Target, 4-formylbenzenesulfonate dehydrogenase TsaC1/TsaC2: MSQQSTIVIAGHAAGFGDALQERFEIGGYHVASVSRHGDKRWATDLRDPLAVARLFDKLDHDAPPVAGVVHNAMQFHRQPFMQTTAQTLQEVWQSMVMTAFNVSQQAVTRLQRQGGGSLLFSGASGSLRAGPQFSAFSSAKFALRGLCQALVREHSHEGIHVAHVIVDGLIHSERTTQRFAQADVAHMIEPSDLAEQYWQLFHQPRSVWTHELDVRPMAADA

Starting design, a 63-residue minibinder with three helices: SPTPEDREEASKLLYILYTKLEKLKYVGGGTDDEIRKYIHMIFDVLEEMGDDDDDENDVAYMV

Here is the predicted structure of the unmutated complex.
Amino acid sequence: MSQQSTIVIAGHAAGFGDALQERFEIGGYHVASVSRHGDKRWATDLRDPLAVARLFDKLDHDAPPVAGVVHNAMQFHRQPFMQTTAQTLQEVWQSMVMTAFNVSQQAVTRLQRQGGGSLLFSGASGSLRAGPQFSAFSSAKFALRGLCQALVREHSHEGIHVAHVIVDGLIHSERTTQRFAQADVAHMIEPSDLAEQYWQLFHQPRSVWTHELDVRPMAADA
Amino acid sequence: SPTPEDREEASKLLYILYTKLEKLKYVGGGTDDEIRKYIHMIFDVLEEMGDDDDDENDVAYMV
Repeated sequence: MSQQSTIVIAGHAAGFGDALQERFEIGGYHVASVSRHGDKRWATDLRDPLAVARLFDKLDHDAPPVAGVVHNAMQFHRQPFMQTTAQTLQEVWQSMVMTAFNVSQQAVTRLQRQGGGSLLFSGASGSLRAGPQFSAFSSAKFALRGLCQALVREHSHEGIHVAHVIVDGLIHSERTTQRFAQADVAHMIEPSDLAEQYWQLFHQPRSVWTHELDVRPMAADA
Repeated sequence: SPTPEDREEASKLLYILYTKLEKLKYVGGGTDDEIRKYIHMIFDVLEEMGDDDDDENDVAYMV
């Protein structure tokens, strides 16, 4: 009677991706963590729609049914606009927007068949405000946010919960602790606390679905 | 290449800059220009530390 489901983590960022995987595994899910160079079972170039289709066909055969996706693929870019090439813009968009589009099409097909599930997308401060030197990064993050809004409106009636999470802060890790002079954890985003928010979103009752969440660490002393 | 003492001073500076940035965002008294200046100062210091972290995105969420 106990049936396991699969969560796909599309774009496994170390630290937070590990925390996501751990939280959902503790919660009883099979986790397929997807990146180009990670777990060989699921290694996939998510920018390639045919590769993504093959991945989901493999998941259909080799894993429990897909119950949802967390899209966390990111490609940071900071460069003056006049030095940013069209190729760079395309690469940044492919990494954050095309990957989300490809994975969402494959996931929605499966979620429709089973009467619902969840699609969660990681945003950033740059999803809401673009500054100098972030024309590639922020335009991609704005586009991802737009994709999320369209998916909400088109698929919510099918039992598919789509949520966009604006993550606005420094992620706590050994590296960031060393770089930022062992900054107090209370002023950083703890990956396990963030993963718990994604877990809670995934299990929200259908009557109170969050469409967009904006999270930040507790403010530093004034 | 920076010395251990240079890296320690840069780390202290990064913490100060991050704290000021977060205050501007939370208190709401900072202009977009002020917030942007602190973001760029942080990334300038990170680049001067000599760490190449193109595939690490822990700091990208501040942008």

The site on the target consisted mostly of loops. It offered nonpolar side chains such as Met74, Phe76, Phe134, Leu170, Ile171 and Phe180, along with the charges of Arg78, Arg129, Asp168, Arg175 and Arg179. All structures and effects described here came from computation, and none from experiment. Each mutant was built on and compared with the baseline, meaning the best design up to that point.

## Mutant 1: Asp54Leu

Asp54 lay in binder helix 3 and had no assignable contacts, because the starting design could not be placed reliably on the target. Replacing it with leucine was computed to be favorable, and the mutant became the baseline. Leu54 rested against target Arg175 and Thr176, suggesting that their nonpolar portions suited a hydrophobic neighbor better than a carboxylate.

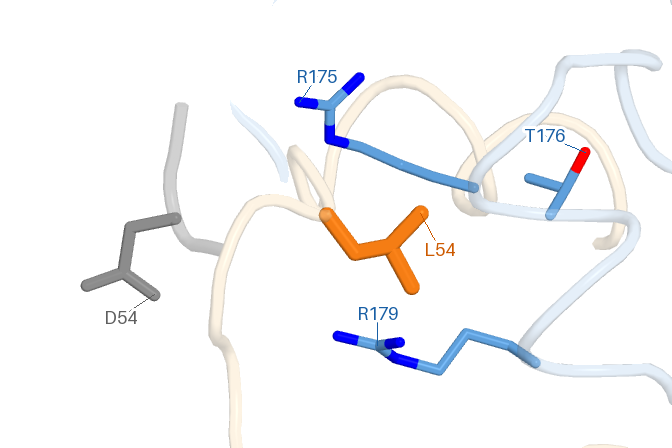
Asp54Leu near target Arg175, Thr176 and Arg179, with the old binder laid onto the new pose, the old side chain gray, the new one orange and target residues blue. Throughout, dashed lines are the polar contacts of just the one model drawn; the description keeps to bonds found in a majority of the models.

## Mutant 2: Leu14Trp and Gly50Tyr

Leu14 in binder helix 1 packed against target Arg179 and Phe180, while the binder's loop residue Gly50 had no lasting contact. Making both aromatic was predicted to be strongly deleterious, and neither edit was kept. No reliable binding mode remained. Tryptophan may have crowded the interface, or the loop may have needed glycine's flexibility.

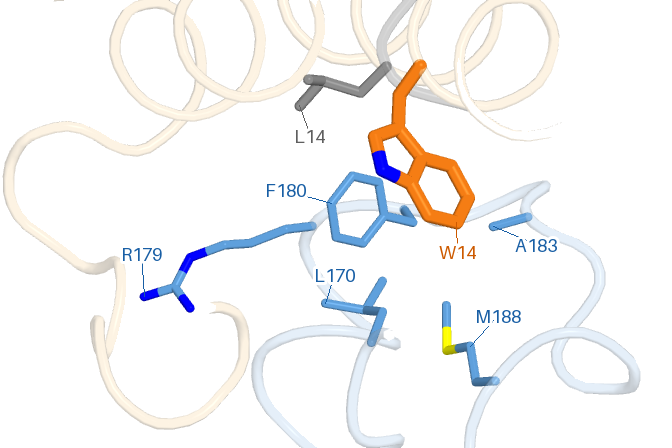
Leu14Trp with target Leu170, Arg179 and Phe180.

## Mutant 3: Met62Gln

Glutamine replaced Met62, which lay against target Gly169 and Leu170 from binder helix 3. This single edit was computed to be highly unfavorable, so methionine stayed. The binder no longer had a well-defined position. Since the side chains are similar in size, the likely cause was a polar amide occupying a nonpolar contact.

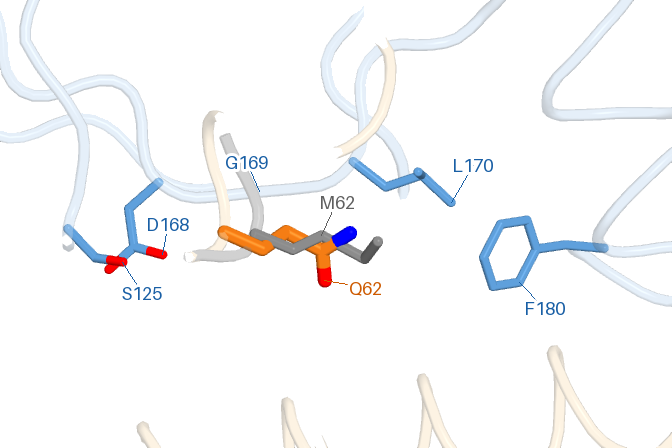
Met62Gln beside target Asp168, Gly169 and Leu170.

## Mutant 4: Glu47Met and Asp58Glu

Glu47 in binder helix 2 formed a salt bridge with target Arg78, and Asp58 in helix 3 grazed target Ile171. A large deleterious effect was predicted for the pair of edits, leaving the baseline unchanged. The complex could not be modelled with confidence. Removing the salt bridge or lengthening the acid at position 58 could each have been responsible.

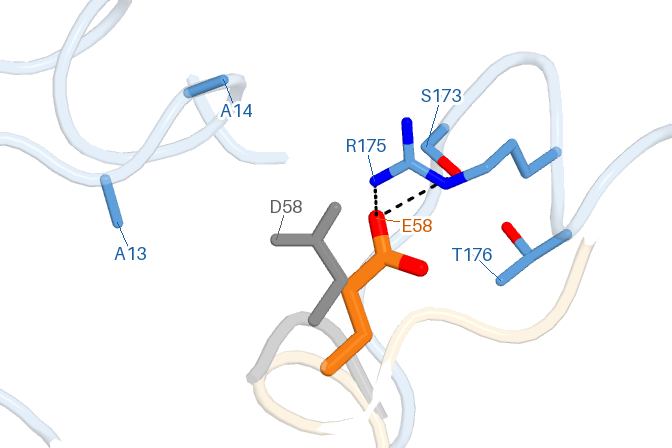
Asp58Glu near target Ser173, Arg175 and Thr176.

## Mutant 5: Tyr15Trp

Tyr15 in binder helix 1 contacted target Ala183. Tryptophan there was predicted to be neutral and was not adopted. The larger ring also reached target Phe180, Gln182, Asp184 and Met188, but binder Leu46 lost contact with target Phe180, as did binder Asp53 with target Arg175. Gains and losses may have cancelled.

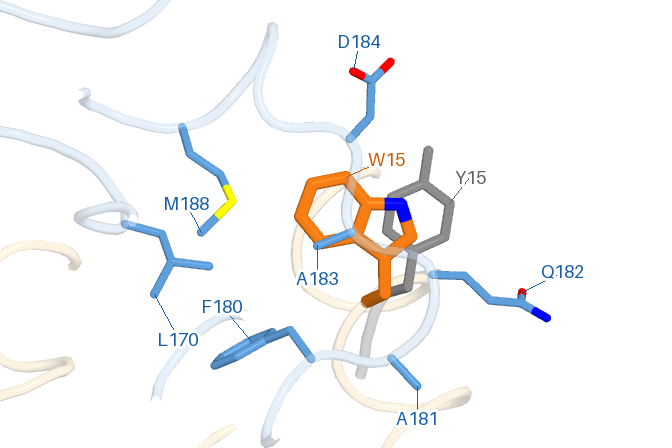
Tyr15Trp among target Phe180, Gln182, Ala183, Asp184 and Met188.

## Mutant 6: Asp52Trp

This edit placed a large aromatic group at Asp52, a residue of binder helix 3 with no persistent target partner. The computed outcome was essentially unchanged, and the baseline stood. Tryptophan found no partner either, so the position probably contributed little to the interface.

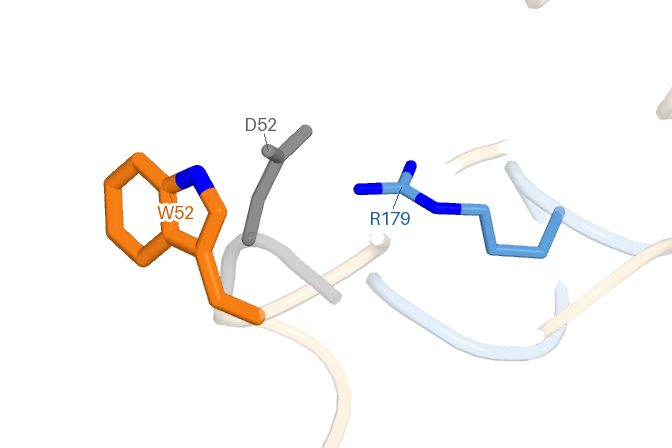
Asp52Trp shown with target Arg179.

## Mutant 7: Arg36Tyr

Arg36 in binder helix 2 leaned on target Pro132. The change to tyrosine was predicted to be strongly beneficial and was carried forward. Tyr36 hydrogen-bonded to the backbone of target Arg129 and Gly131 and packed against target Ala130, Gly131, Pro132 and Phe134. Binder His40 also gained contact with target Arg78. A flat ring tipped with a hydroxyl probably fitted this loop better than a flexible cation, and removing positive charge near target Arg129 may have helped.

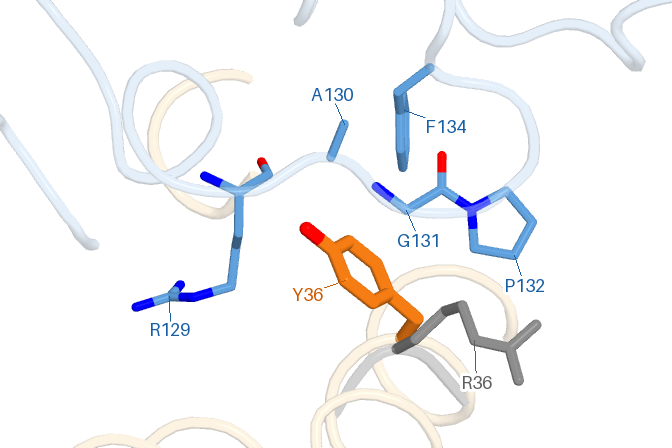
Arg36Tyr at target Arg129, Ala130, Gly131, Pro132 and Phe134.

## Mutant 8: Glu22Tyr

From binder helix 1, Glu22 only brushed target Gly169 and Pro217. Tyrosine was computed to be favorable and joined the baseline. It lay against target His187 and Ala222 and hydrogen-bonded to the backbone of target Met218 and Ala220. Nearby, binder Lys25 and Tyr26 gained hydrogen bonds to target Ser125 and Asp168, respectively. The ring apparently filled space that glutamate had used poorly, and may have settled its neighbors too.

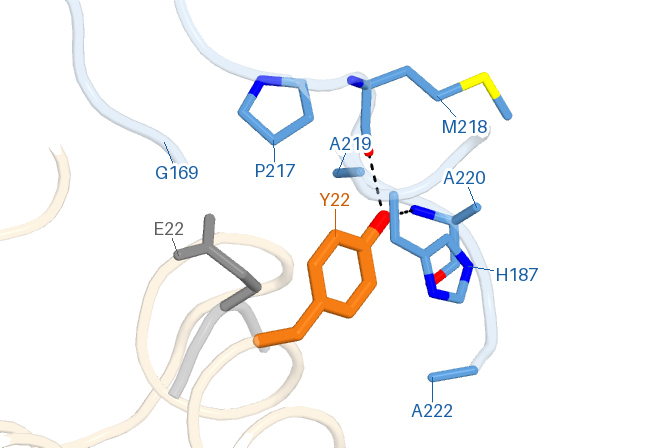
Glu22Tyr with target His187, Met218, Ala220 and Ala222.

## Mutant 9: Asn57Ala

Asn57 in binder helix 3 touched target Met74. Trimming it to alanine was predicted to be neutral, and asparagine was retained. Ala57 made only glancing contact with target Ala13 and Met74, while binder Ala60 came to rest on that methionine, perhaps making up the difference.

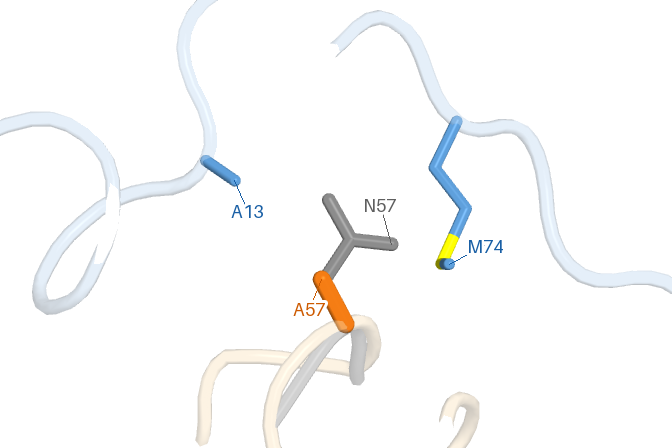
Asn57Ala beside target Ala13 and Met74.

## Mutant 10: Asp51Thr

Threonine replaced Asp51, a binder loop residue that lay against target Arg179 and formed a salt bridge with it. No appreciable change was computed, so the baseline was kept. Thr51 scarcely reached the arginine, but the backbone of binder Gly50 gained a hydrogen bond to it, which may have offset the lost charge pair.

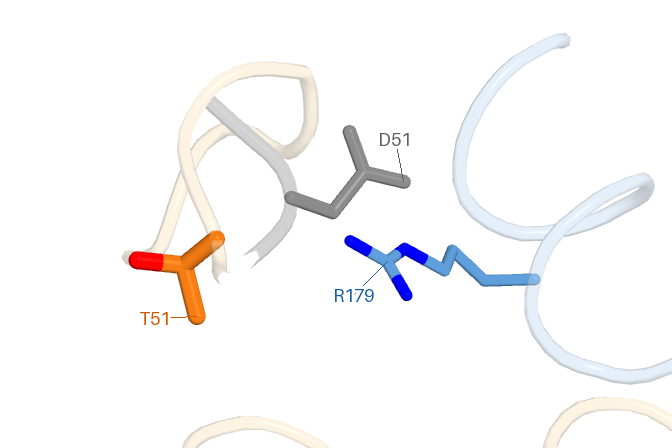
Asp51Thr next to target Arg179.

## Mutant 11: Asp55Ile and Glu56Met

In binder helix 3, Asp55 lightly touched target Ala13, Ala14, Gly15 and Arg175, and its neighbor Glu56 packed against target Phe76. Together the edits were predicted to be beneficial, and both entered the baseline. Ile55 took over the contact with target Phe76, whereas Met56 only grazed target Met74. Binder Leu54 additionally reached target Arg179, and binder Asn57 hydrogen-bonded to the backbone of target Ala14. Giving the phenyl ring a nonpolar partner was a plausible reason for the gain, but neither edit was tested alone.

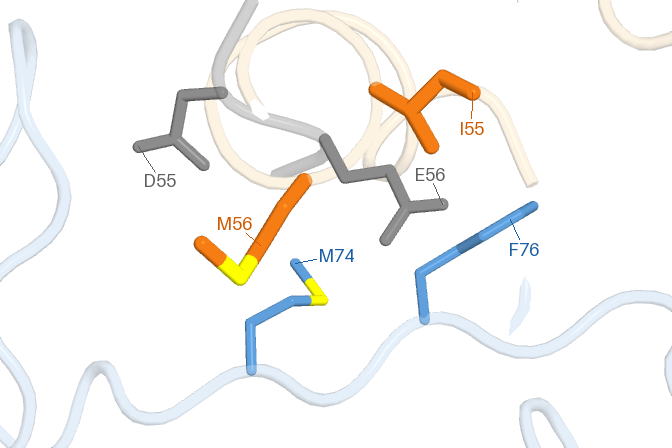
Asp55Ile and Glu56Met near target Met74 and Phe76, with the old binder laid onto the new pose.

## Mutant 12: Asp58Asn

In this baseline, Asp58 of binder helix 3 shared a backbone hydrogen bond with target Ile171 and packed against it and target Thr176. It also hydrogen-bonded to target Ser173 and formed a salt bridge with target Arg175. Asparagine was predicted to be neutral and was not taken forward. Those last interactions disappeared, but the packing and backbone pairing survived, and the amide bonded to the backbone of target Ile171. The charge itself therefore seemed dispensable.

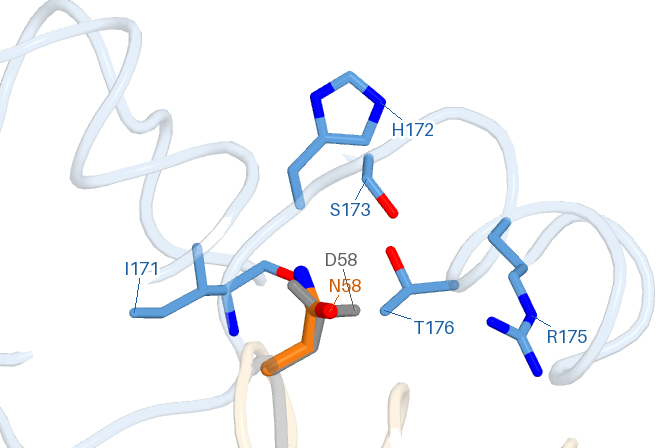
Asp58Asn with target Ile171, Ser173, Arg175 and Thr176.

## Mutant 13: Ile42Leu

Ile42 in binder helix 2 was just within reach of target Phe180. Its isomer leucine was computed to make little difference, and isoleucine stayed. Leu42 met the ring more fully, and the backbone of binder His40 gained a hydrogen bond to target Arg78. The contacts did not explain why no benefit followed.

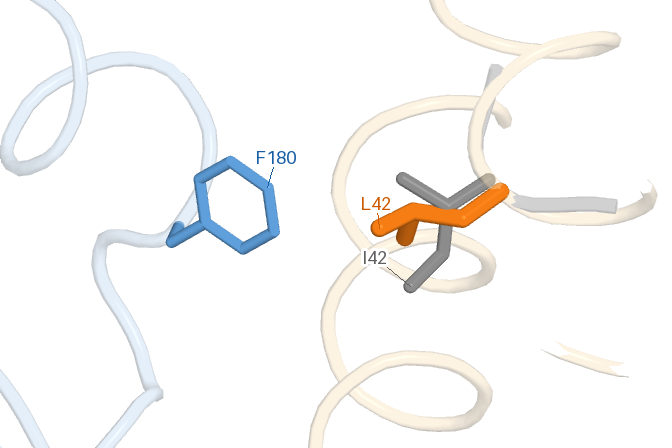
Ile42Leu beside target Phe180.

## Mutant 14: Ser11Glu and Met62Arg

Ser11 in binder helix 1 hydrogen-bonded to the backbone of target Arg179. Binder Met62 covered target Gly169 and Leu170, with its backbone bonded to target Ser125. The double mutant was computed to be very unfavorable and was dropped. Glu11 formed a salt bridge with target Arg179, while Arg62 bonded to the backbone of target Asp168 but lost target Leu170 and Ser125. Binder Tyr22 also left target His187. Lost nonpolar packing at position 62 would agree with the Met62Gln result, although Ser11Glu could have contributed.

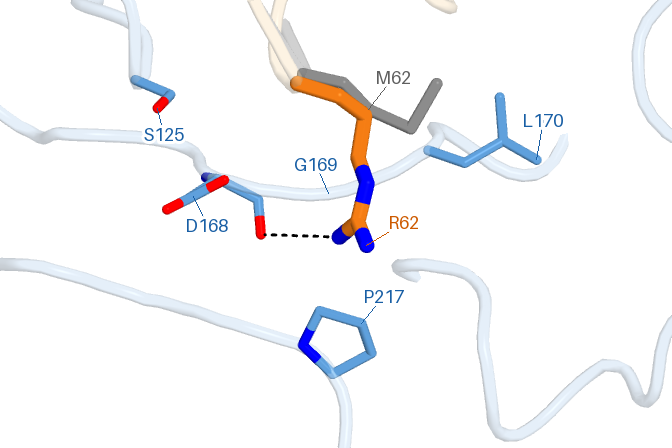
Met62Arg among target Ser125, Asp168, Gly169 and Leu170.

## Mutant 15: Tyr61Gly

Tyr61 in binder helix 3 packed against target Met74, Val167 and Ile171 and shared a backbone hydrogen bond with target Ser125. Removing the whole side chain was predicted to be neutral, and the baseline kept tyrosine. Gly61 preserved only the backbone bond. That bond may have mattered more than the ring, though the contacts did not show why so much packing was expendable.

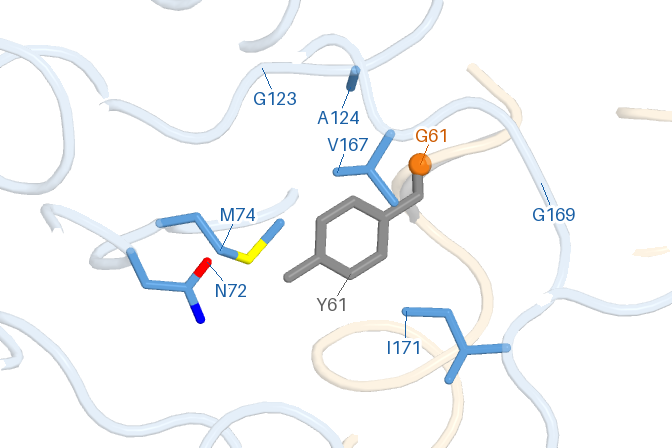
Tyr61Gly with target Met74, Val167 and Ile171.

## Mutant 16: Ala60Ile

Isoleucine added bulk at Ala60, where binder helix 3 met target Met74 and Phe76. The prediction was neutral, so alanine remained. Ile60 kept both partners and reached target Phe137, while the backbone of binder Met62 lost its hydrogen bond to target Ser125. There seemed to be room for a larger group, but no net reward.

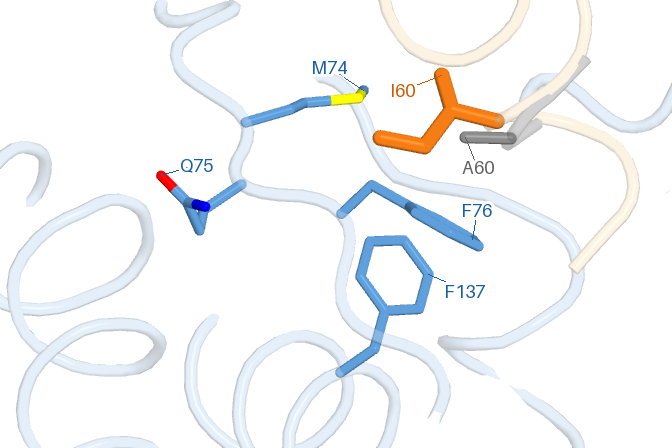
Ala60Ile near target Met74, Phe76 and Phe137.

## Mutant 17: Phe43Trp and Glu47Lys

Both edits fell in binder helix 2, where Phe43 lay against target Phe76 and Arg78, and Glu47 paired with the same arginine. The combination was computed to be unfavorable and was not kept. Trp43 retained the old ring's partners, but Lys47 had no stable contact, and binder Ile55 lost target Phe76. Reversing the charge beside target Arg78 was a likely cost, although the larger ring may also have shifted the interface.

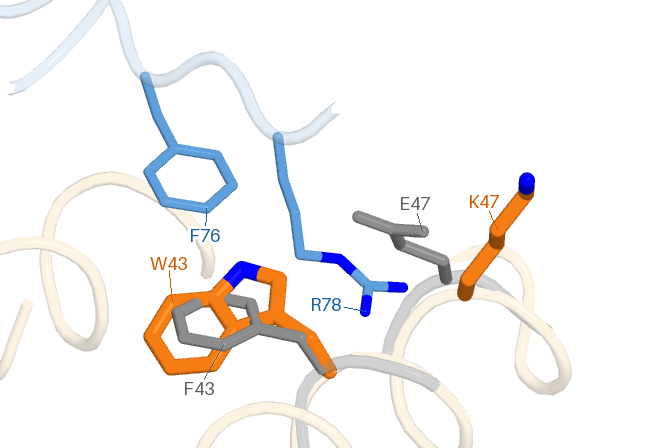
Phe43Trp and Glu47Lys with target Phe76 and Arg78.

## Mutant 18: Leu54Met and Met62Arg

In binder helix 3, Leu54 contacted target Arg175, Thr176 and Arg179, while Met62 engaged target Ser125, Gly169 and Leu170. Editing both was predicted to be strongly deleterious, and the baseline held. Met54 kept only target Arg175. Arg62 formed a salt bridge with target Asp168 but again lost target Leu170 and Ser125. The new charge pair apparently could not repay the lost packing, though the cost could not be divided between the edits.

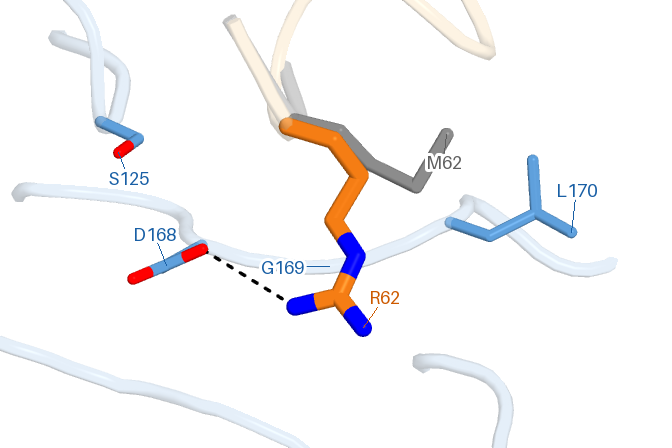
Met62Arg beside target Ser125, Asp168, Gly169 and Leu170.

## The design and the site

The best design overall was mutant 11, which carried Glu22Tyr, Arg36Tyr, Asp54Leu, Asp55Ile and Glu56Met. It was computed to be far more favorable than the start, and its interface was modelled with confidence.

Final sequence: SPTPEDREEASKLLYILYTKLYKLKYVGGGTDDEIYKYIHMIFDVLEEMGDDDLIMNDVAYMV

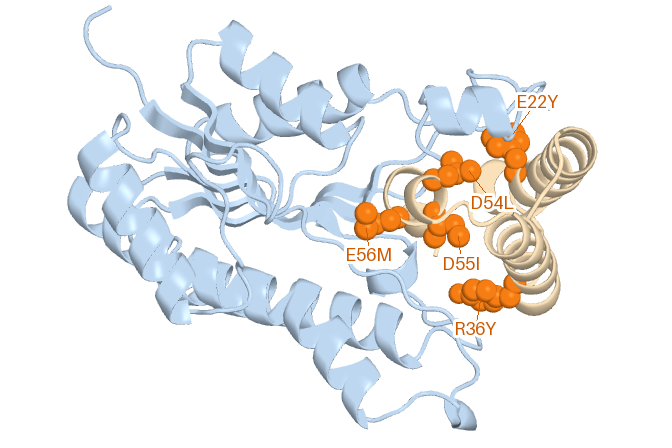
The whole final complex, with the target pale blue, the binder pale orange and side chains that differ from the start as orange spheres.

The predictions favored tyrosines that could both pack against target loops and hydrogen-bond to their backbone: binder position 36 at target Gly131 and Pro132, and position 22 at target His187, Met218 and Ala220. Along binder helix 3 they favored nonpolar side chains, namely leucine at 54 against target Arg175 and Thr176, methionine at 62 over target Gly169 and Leu170, and the Ile55 and Met56 pair near target Phe76 and Met74. The modelled interface also included backbone hydrogen bonds from binder positions 58, 61 and 63 to target Ile171, Ser125 and Gly126, respectively, and acids at binder positions 44 and 47 facing target Arg78.

The predictions argued most clearly against a polar or charged residue at binder position 62. They also disfavored added bulk at 14 and 50 and loss of the acid at 47, although that evidence came only from paired edits. Single edits at binder positions 15, 42, 51, 52, 57, 58, 60 and 61 were tolerated without benefit, so extra contacts alone did not ensure better predicted binding.